The target is a KTSC domain-containing protein from Hymenobacter, or possibly a single domain of it. Its site combines a largely nonpolar helical surface and a proline-bearing turn with a neighboring polar loop. The binder is a helical minibinder of 92 residues. All structures and binding effects described here are computed, and none has been measured.

Target sequence: MIGLRVAQQPRSPREPRLSRQVVDSQLVIKKVKRRPIRSTSLKAVGYEADTLALEIEYRNGRVVRYTGVSEAVYQALLTVPGKALFVEQVLEGSGYEREQVR

Starting binder sequence: NEEEEEEEEDAANARRRRMIRSVQRAYRRAFFARLRRGLREEGIDAEIEEDEDNDQFVRLLSRASRRLKVRLKRLFIRAIELLIELLAALAQ

This is the structural model for those sequences.
């Protein structure tokens, strides 16, 4: 029961990270600026059009990033009532690439 | 002529933002009108404030019967699909 665990490493440092490669090439790393929103479970949302990145900050401190998110989808999130339901049904349900970043 | 190009871009962005706001207002008005109608059909008389609270729809769902909750959630999803299509058209 032990041999397979020895081969498993925590996420390899060589795993490609866009932010690391951008820093190494001296490109400006674009931070997603989040703004507060009124919601029972969501604390803030942010969007960066250059990278199509949408970040959702939860009140428990988690931050999830979705990539490939169009500006239309971001504007829809800002518009709808029930933003947590939007995240659940639209962002999680549509297969966007996601990453928990905090 | 870089100043003219910057001013034209600012004006275009301002026009796009106005159109986005117009679509957002129309969406909220239509969605809440449909929501009010659905609630009334099931005997729920609720005051709806379209612009006060982003969680208002969730609170109204908590007052609804199970059958009405399913209907309102379907309405929510279908309305979002239309909203995204309209906003995407404005981005072109």
């Amino acid at each position: 029961m032990i041999g397979l665990r020895v081969a498993q490493q925590p996420r390899s440092p060589r795993e490609p990270r866009l932010s690391r490669q951008v820093v190494d090439s001296q490109l400006v790393i674009k931070k997603v600026k989040r703004r507060p929103i009124r919601s029972t479970s969501l604390k803030a949302v942010g969007y960066e059009a250059d990278t199509l990145a949408l970040e959702i900050e939860y009140r428990n401190g988690r931050v999830v990033r979705y990539t490939g998110v169009s500006e239309a989808v971001y504007q829809a999130l800002l518009t709808v009532p029930g933003k947590a339901l939007f995240v659940e049904q639209v962002l999680e349900g549509s297969g966007y690439e996601r990453e928990q970043v905090r | 002529n870089e100043e003219e190009e910057e001013e034209e871009e600012d004006a275009a962005n301002a026009r796009r933002r106005r159109m986005i706001r117009s679509v957002q207002r129309a969406y909220r008005r239509a969605f809440f009108a449909r929501l009010r109608r659905g609630l009334r059909e099931e005997g729920i008389d609720a005051e709806i404030e379209e612009d006060e609270d982003n969680d208002q729809f969730v609170r109204l769902l908590s007052r609804a019967s199970r059958r009405l909750k399913v209907r309102l959630k379907r309405l929510f999803i279908r309305a979002i699909e239309l909203l995204i299509e309209l906003l995407a058209a404005l981005a072109q």

Binder helix 3 lies along the target's helical surface, which includes A72, V73, Q75, A76, T79, L85, F86, Q89 and V90. Helix 1 meets target T79 and the turn at V80, P81 and G82, while helix 2 reaches that turn, K83 and the loop from R38 to S41. Every change is in the binder, and each trial is built on and compared with the current lead, initially the starting design.

Trial 1 makes R28I+D55G. R28, in helix 1, grazes target T79, while D55, in helix 2, rests on target S39 and hydrogen-bonds to the T40 backbone. In the prediction, the pair seems to diminish affinity sharply. I28 still only grazes T79, and G55 keeps just a faint contact with T40. Glycine removes a polar side chain and tends to loosen helices, which may contribute.

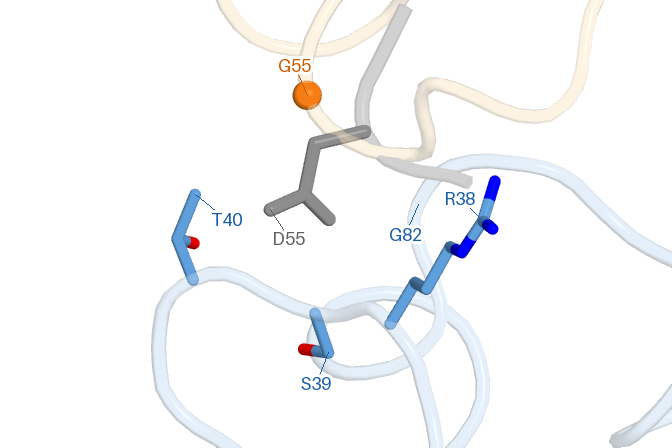
D55G is shown near target R38, S39, T40 and G82, with the old side chain gray, the new one orange and target residues blue. These views use one predicted model apiece and draw its polar contacts as dashes; a bond that most other predictions lack is treated as absent in the text.

Trial 2 combines R28Y, beside target T79, with D53T, at a loop position that brushes target R38. With these changes, the binder is predicted to grip the target worse. Y28 packs against target P81 and T53 against R38, but binder N54 loses its backbone hydrogen bond to target G82. That loss, or the removal of an acid near R38, may outweigh the added packing.

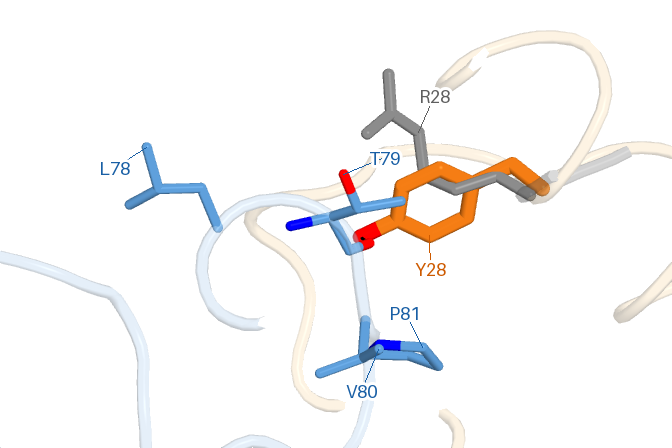
R28Y is shown with target T79, V80 and P81, the old binder overlaid on the new pose.

Trial 3 makes E52S+D53I, replacing loop acids that both lightly touch target R38. The binder bearing them is expected to stick less well than the current lead. S52 has no stable contact, and I53 only skims target P81. Binder D55 gains a salt bridge to R38, but the bonds from N54 and D55 to the target backbone disappear. Reduced negative charge near R38 is a possible cause.

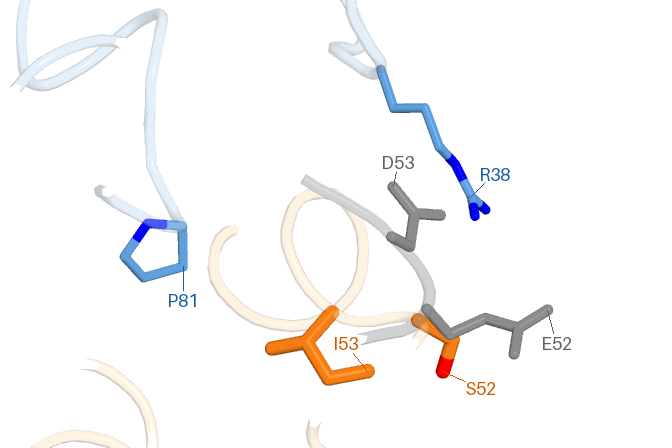
E52S+D53I is shown with target R38 and P81, the old binder overlaid on the new pose.

Trial 4 makes R28E+N54D. R28 lies at the edge of target T79, and N54, in helix 2, packs on target K83 and shares a backbone hydrogen bond with G82. For this binder, the modelled association is disfavored relative to the current lead. D54 keeps those contacts and adds R38 and S39, while E28 stays marginal. The contacts do not explain the decline, though the charge reversal at 28 might.

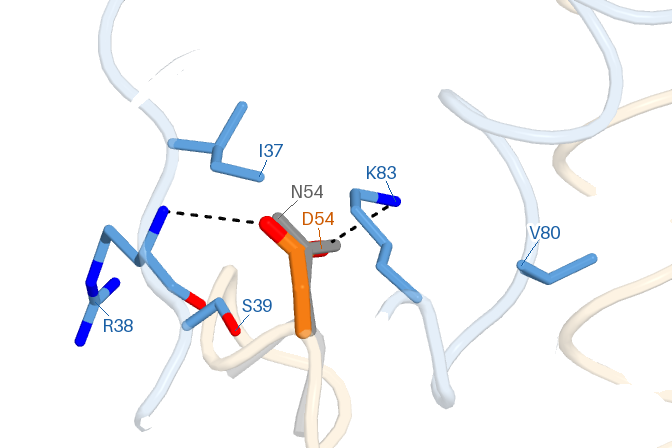
N54D is shown with target R38, S39 and K83, the old binder overlaid on the new pose.

Trial 5 changes the same residues, next to target T79 and G82 respectively, with R28L+N54W. Compared with the current lead, this is predicted to reduce affinity greatly. L28 packs on T79 and W54 on target P81, G82 and L85, but the backbone bond to G82 is gone. A bulky ring may be ill suited to a position that otherwise makes close polar contacts.

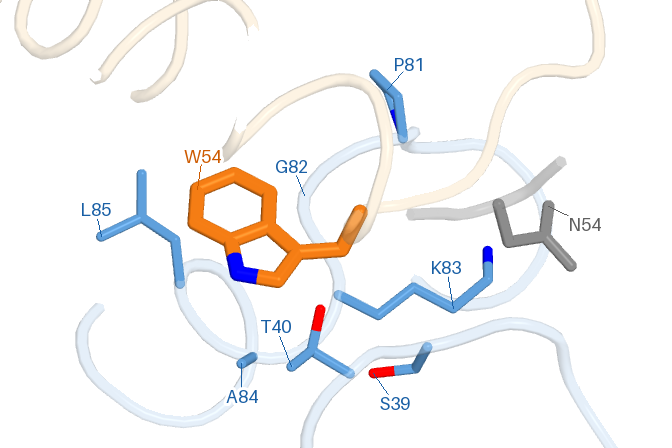
N54W is shown with target P81, G82 and L85, the old binder overlaid on the new pose.

Trial 6 makes Y27F+N54D. Y27, in helix 1, lies against target T79 and V80, and N54 against G82 and K83. The pair seems to enhance predicted affinity and becomes the current lead. F27 retains T79. D54 forms a salt bridge with K83, packs on R38 and makes backbone hydrogen bonds with R38 and G82. An acid plausibly suits these basic neighbors, but N54D also appears in the weaker trial 4, so its partner change evidently matters.

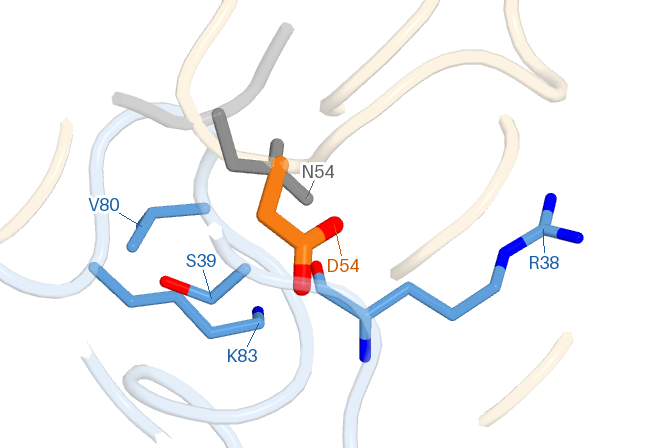
N54D is shown with target R38, S39, V80 and K83.

Trial 7 makes F32L+F76Y. F32, in helix 1, covers target P81, and F76, in helix 3, sits among target V80, L85 and F86. With these changes, the modelled binder grips the target worse. L32 still meets P81. Y76 hydrogen-bonds to the backbone of P81 and G82 and keeps L85, but leaves V80 and F86. The new bonds may not repay the lost nonpolar packing.

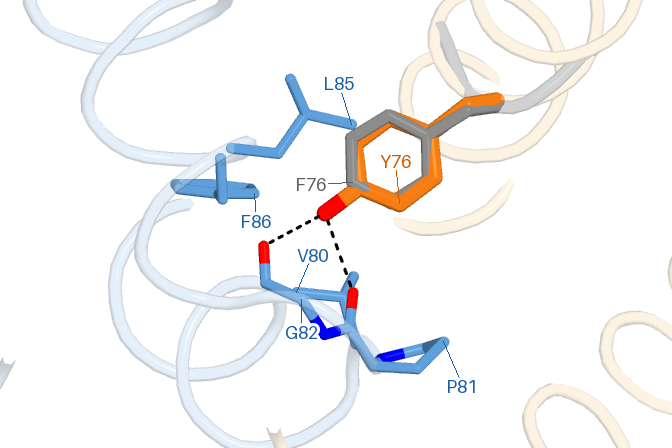
F76Y is shown with target V80, P81, G82, L85 and F86.

Trial 8 makes L61I+I80L. L61, in helix 2, brushes target L85, and I80, in helix 3, packs against target V80, F86 and V90. The resulting binder is expected to stick about as well as the current lead, which is kept. I61 has no lasting contact, L80 keeps F86 and V90, and binder F76 slips off F86. These isomer swaps preserve size and hydrophobicity, probably explaining the tolerance.

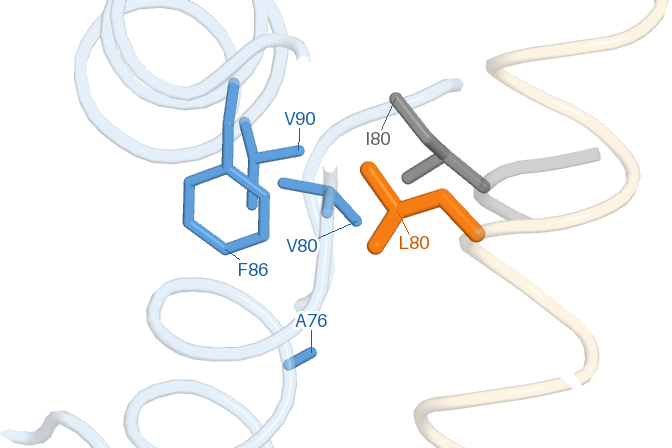
I80L is shown with target V80, F86 and V90.

Trial 9 makes F57I+L87A. F57, in helix 2, contacts target P81 and L85, while L87, in helix 3, spans target A72, Q75 and A76. For this binder, the computed association is strongly disfavored. I57 keeps only P81 and A87 only A72, and binder Q24 loses its hydrogen bonds to target Q75 and T79. Shrinking both side chains likely leaves the interface underpacked, despite new bonds to the target's polar loop.

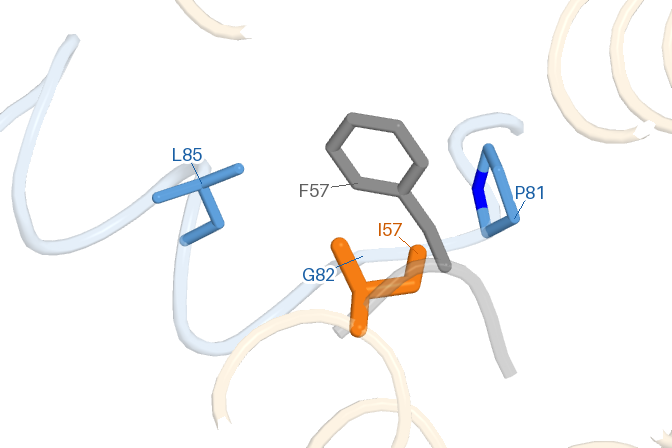
F57I is shown with target P81, G82 and L85.

Trial 10 combines E6D, at a helix 1 position without stable target contact, with L87I, over target A72, Q75 and A76. This is predicted to roughly preserve affinity, and the lead is unchanged. D6 stays off the target, and I87 holds A72 and Q75. Isoleucine apparently supplies enough bulk, even though binder D54 and D55 shed some contacts.

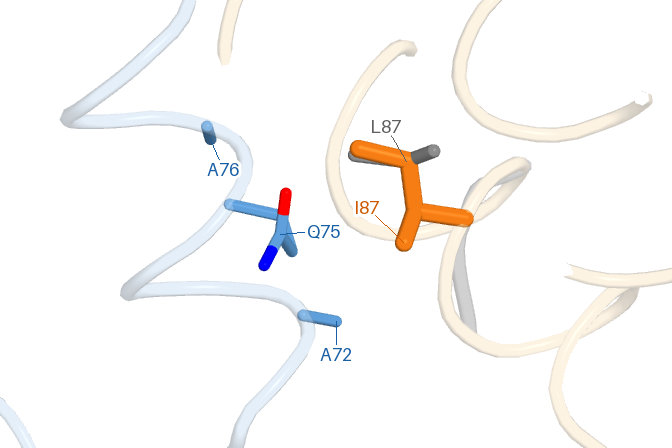
L87I is shown with target A72, Q75 and A76, the old binder overlaid on the new pose.

Trial 11 makes F76M+I84L in helix 3, where F76 meets target V80, L85 and F86, and I84 meets V73 and A76. The pair seems to diminish affinity in the model. L84 keeps the same partners, whereas M76 touches P81 and L85 but abandons V80 and F86. A flexible chain may fill this patch less well than a flat ring.

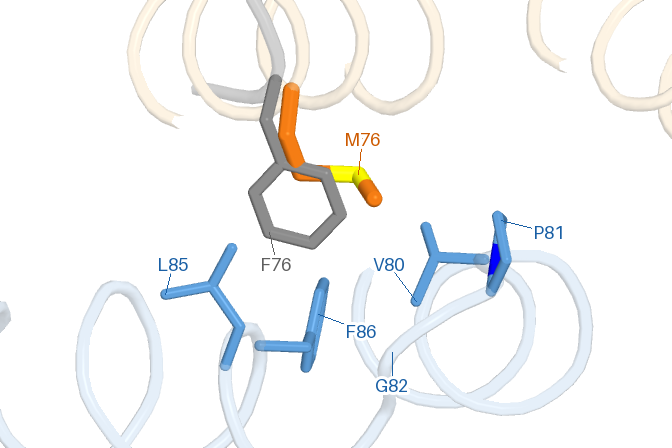
F76M is shown with target V80, P81, L85 and F86.

Trial 12 makes F32Y+I80T, at residues facing target P81 and the V80, F86 and V90 cluster, respectively. With these changes, the binder is predicted to grip about the same, so the lead stays. Y32 keeps a ring against P81, and T80 retains only F86. Position 80 thus appears less demanding than its original packing suggests.

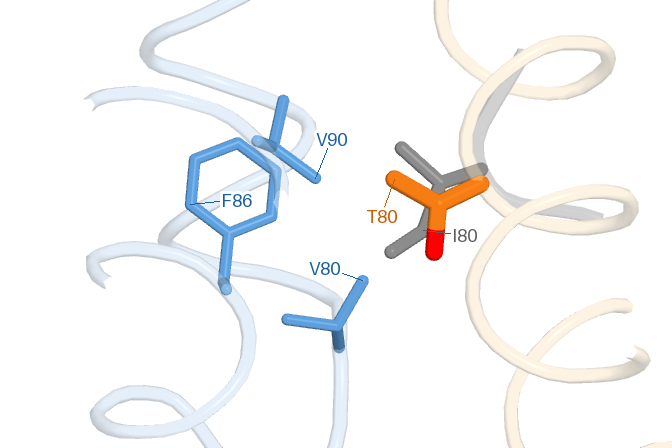
I80T is shown with target V80, F86 and V90.

Trial 13 makes I20L+L87A. I20, in helix 1, skims target Q75, and L87 covers A72, Q75 and A76. The binder bearing them is expected to stick far worse than the current lead. L20 now packs on Q75, but A87 reaches only A72. Together with trial 9, this points to lost bulk at 87, although L87A is never tested alone.

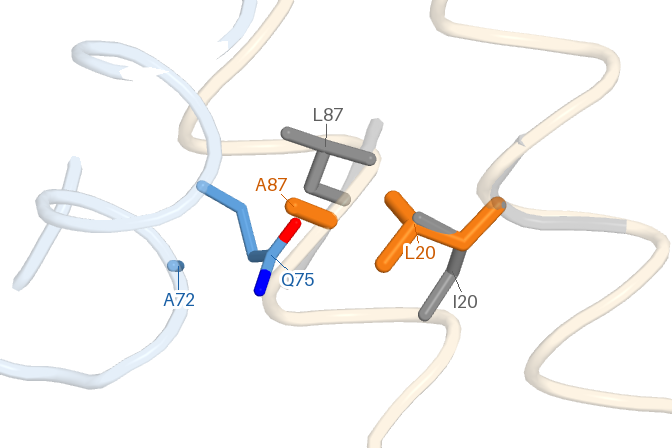
I20L+L87A is shown with target A72 and Q75, the old binder overlaid on the new pose.

Trial 14 makes F32L+L83K. F32 rests on target P81, and L83, in helix 3, on target A76 and T79. For this binder, the predicted association is heavily disfavored. The complex cannot be modelled reliably, so no new contacts can be assigned. Burying a lysine charge is a plausible cause, since F32L still allows a defined pose in trial 7.

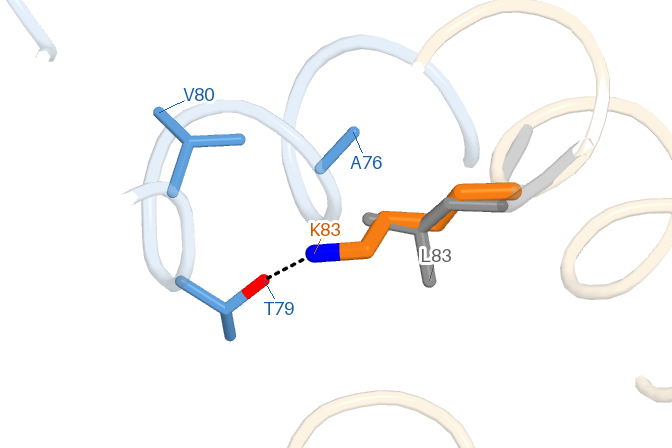
L83K is shown with target A76, T79 and V80.

Trial 15 makes I20Y+F76V, where I20 borders target Q75 and F76 contacts V80, L85 and F86. Compared with the current lead, this is predicted to reduce affinity greatly. Y20 packs on Q75, but V76 scarcely reaches L85, and binder R28 approaches the like-charged target K83. Valine is probably too short to replace the ring.

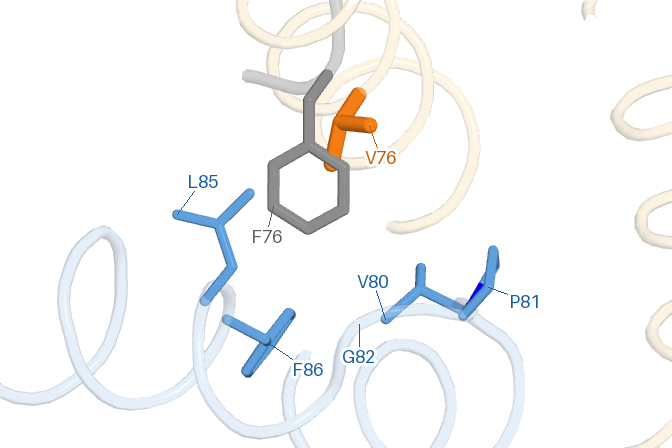
F76V is shown with target V80, L85 and F86.

Trial 16 makes I77V+I80T in helix 3, where I77 touches target Q89 and I80 touches V80, F86 and V90. The pair seems to leave computed affinity intact and is not carried forward. V77 keeps Q89, and T80 keeps V80 and F86. Both remain beta-branched, which may preserve enough of the original shape.

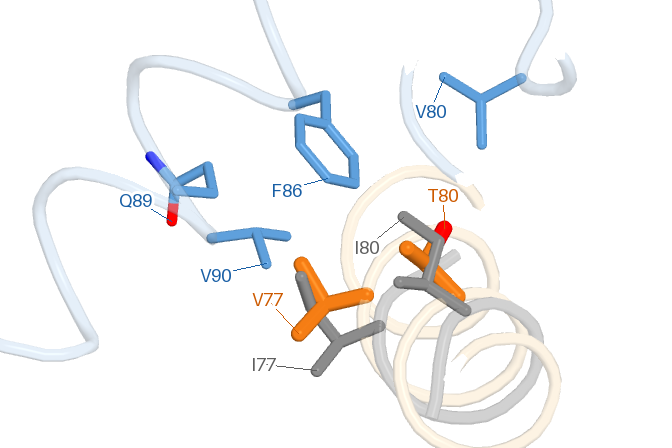
I77V+I80T is shown with target V80, F86, Q89 and V90.

Trial 17 makes L83M+L87M, at the leucines lining the target helix from A72 to T79. With these changes, the binder is predicted to grip far worse. M83 keeps A76 and T79, while M87 keeps A72 and Q75 but loses A76, and binder D54 and D55 lose bonds to the polar loop. These modest shifts hardly explain so large a drop, though branched side chains may fit better than flexible ones.

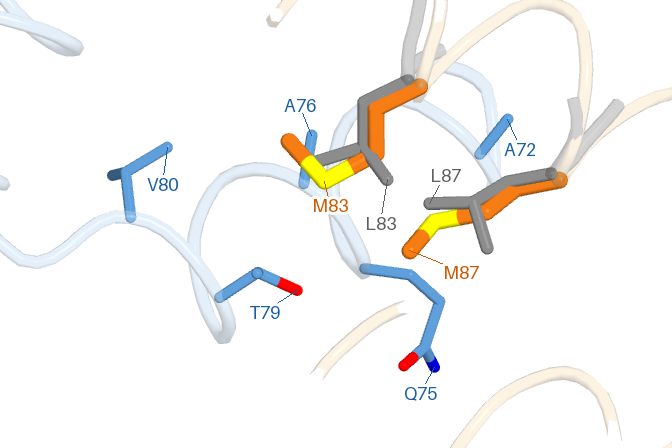
L83M+L87M is shown with target A72, Q75, A76 and T79.

Trial 18 makes F31Y+L61Y. F31, in helix 1, packs on target P81, and L61 brushes target L85. The binder bearing them is expected to stick better and becomes the current lead. Y31 covers both V80 and P81, while Y61 has no stable target contact. Binder R28 gains P81 and D54 hydrogen-bonds to target S39, although several other hydrogen bonds are lost. Wider coverage of the turn may help, but an indirect effect of Y61 cannot be excluded.

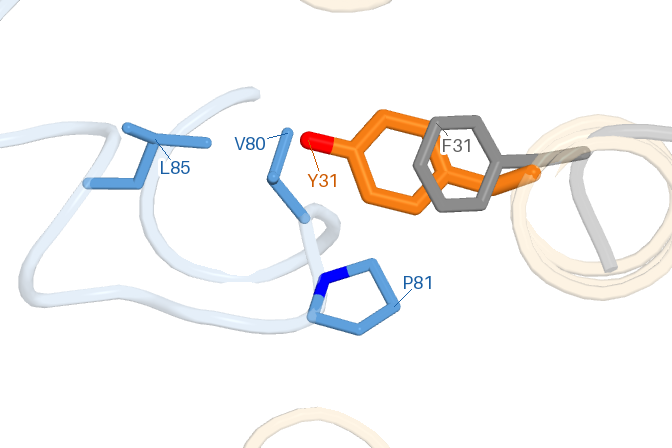
F31Y is shown with target V80, P81 and L85, the old binder overlaid on the new pose.

The best design overall carries Y27F+F31Y+N54D+L61Y. It is predicted to bind far better than the start, with a confidently modelled interface.

Final binder sequence: NEEEEEEEEDAANARRRRMIRSVQRAFRRAYFARLRRGLREEGIDAEIEEDEDDDQFVRLYSRASRRLKVRLKRLFIRAIELLIELLAALAQ

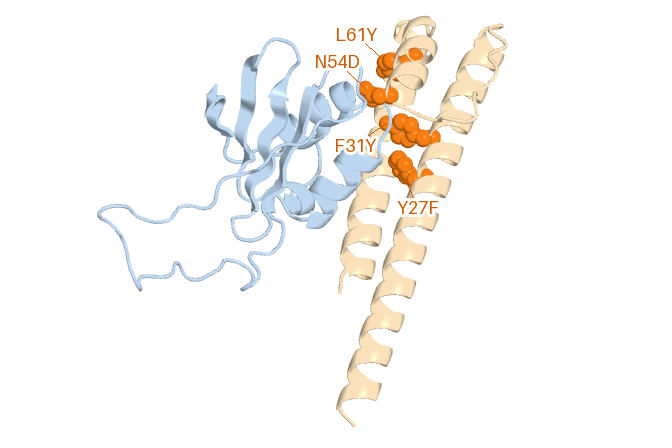
The final complex is shown with the target pale blue, the binder pale orange and side chains that differ from the start as orange spheres.

Because the changes come in pairs, preferences at single positions remain inferences. Along the target helix from A72 to T79, the predictions favor branched nonpolar side chains: leucine at binder 83, isoleucine at 84, and leucine or isoleucine at 87, with Q24 hydrogen-bonding to target T79. Around target V80 and P81, they favor aromatic rings at binder 27, 31, 32 and 57. They also favor phenylalanine at 76, since every variant replacing it fares worse, although it makes no steady contact in the final model. Binder 77 and 80 tolerate somewhat smaller side chains.

Near target R38, S39, T40 and K83, the predictions favor compact acidic residues, notably D54 and D55. The final model also pairs binder D51 with target R38. Keeping R28 and D53 is the safer choice, as no variant replacing either matches the lead. The predictions argue against variants with tryptophan at 54, glycine at 55, lysine at 83, alanine at 87, or methionine at both 83 and 87.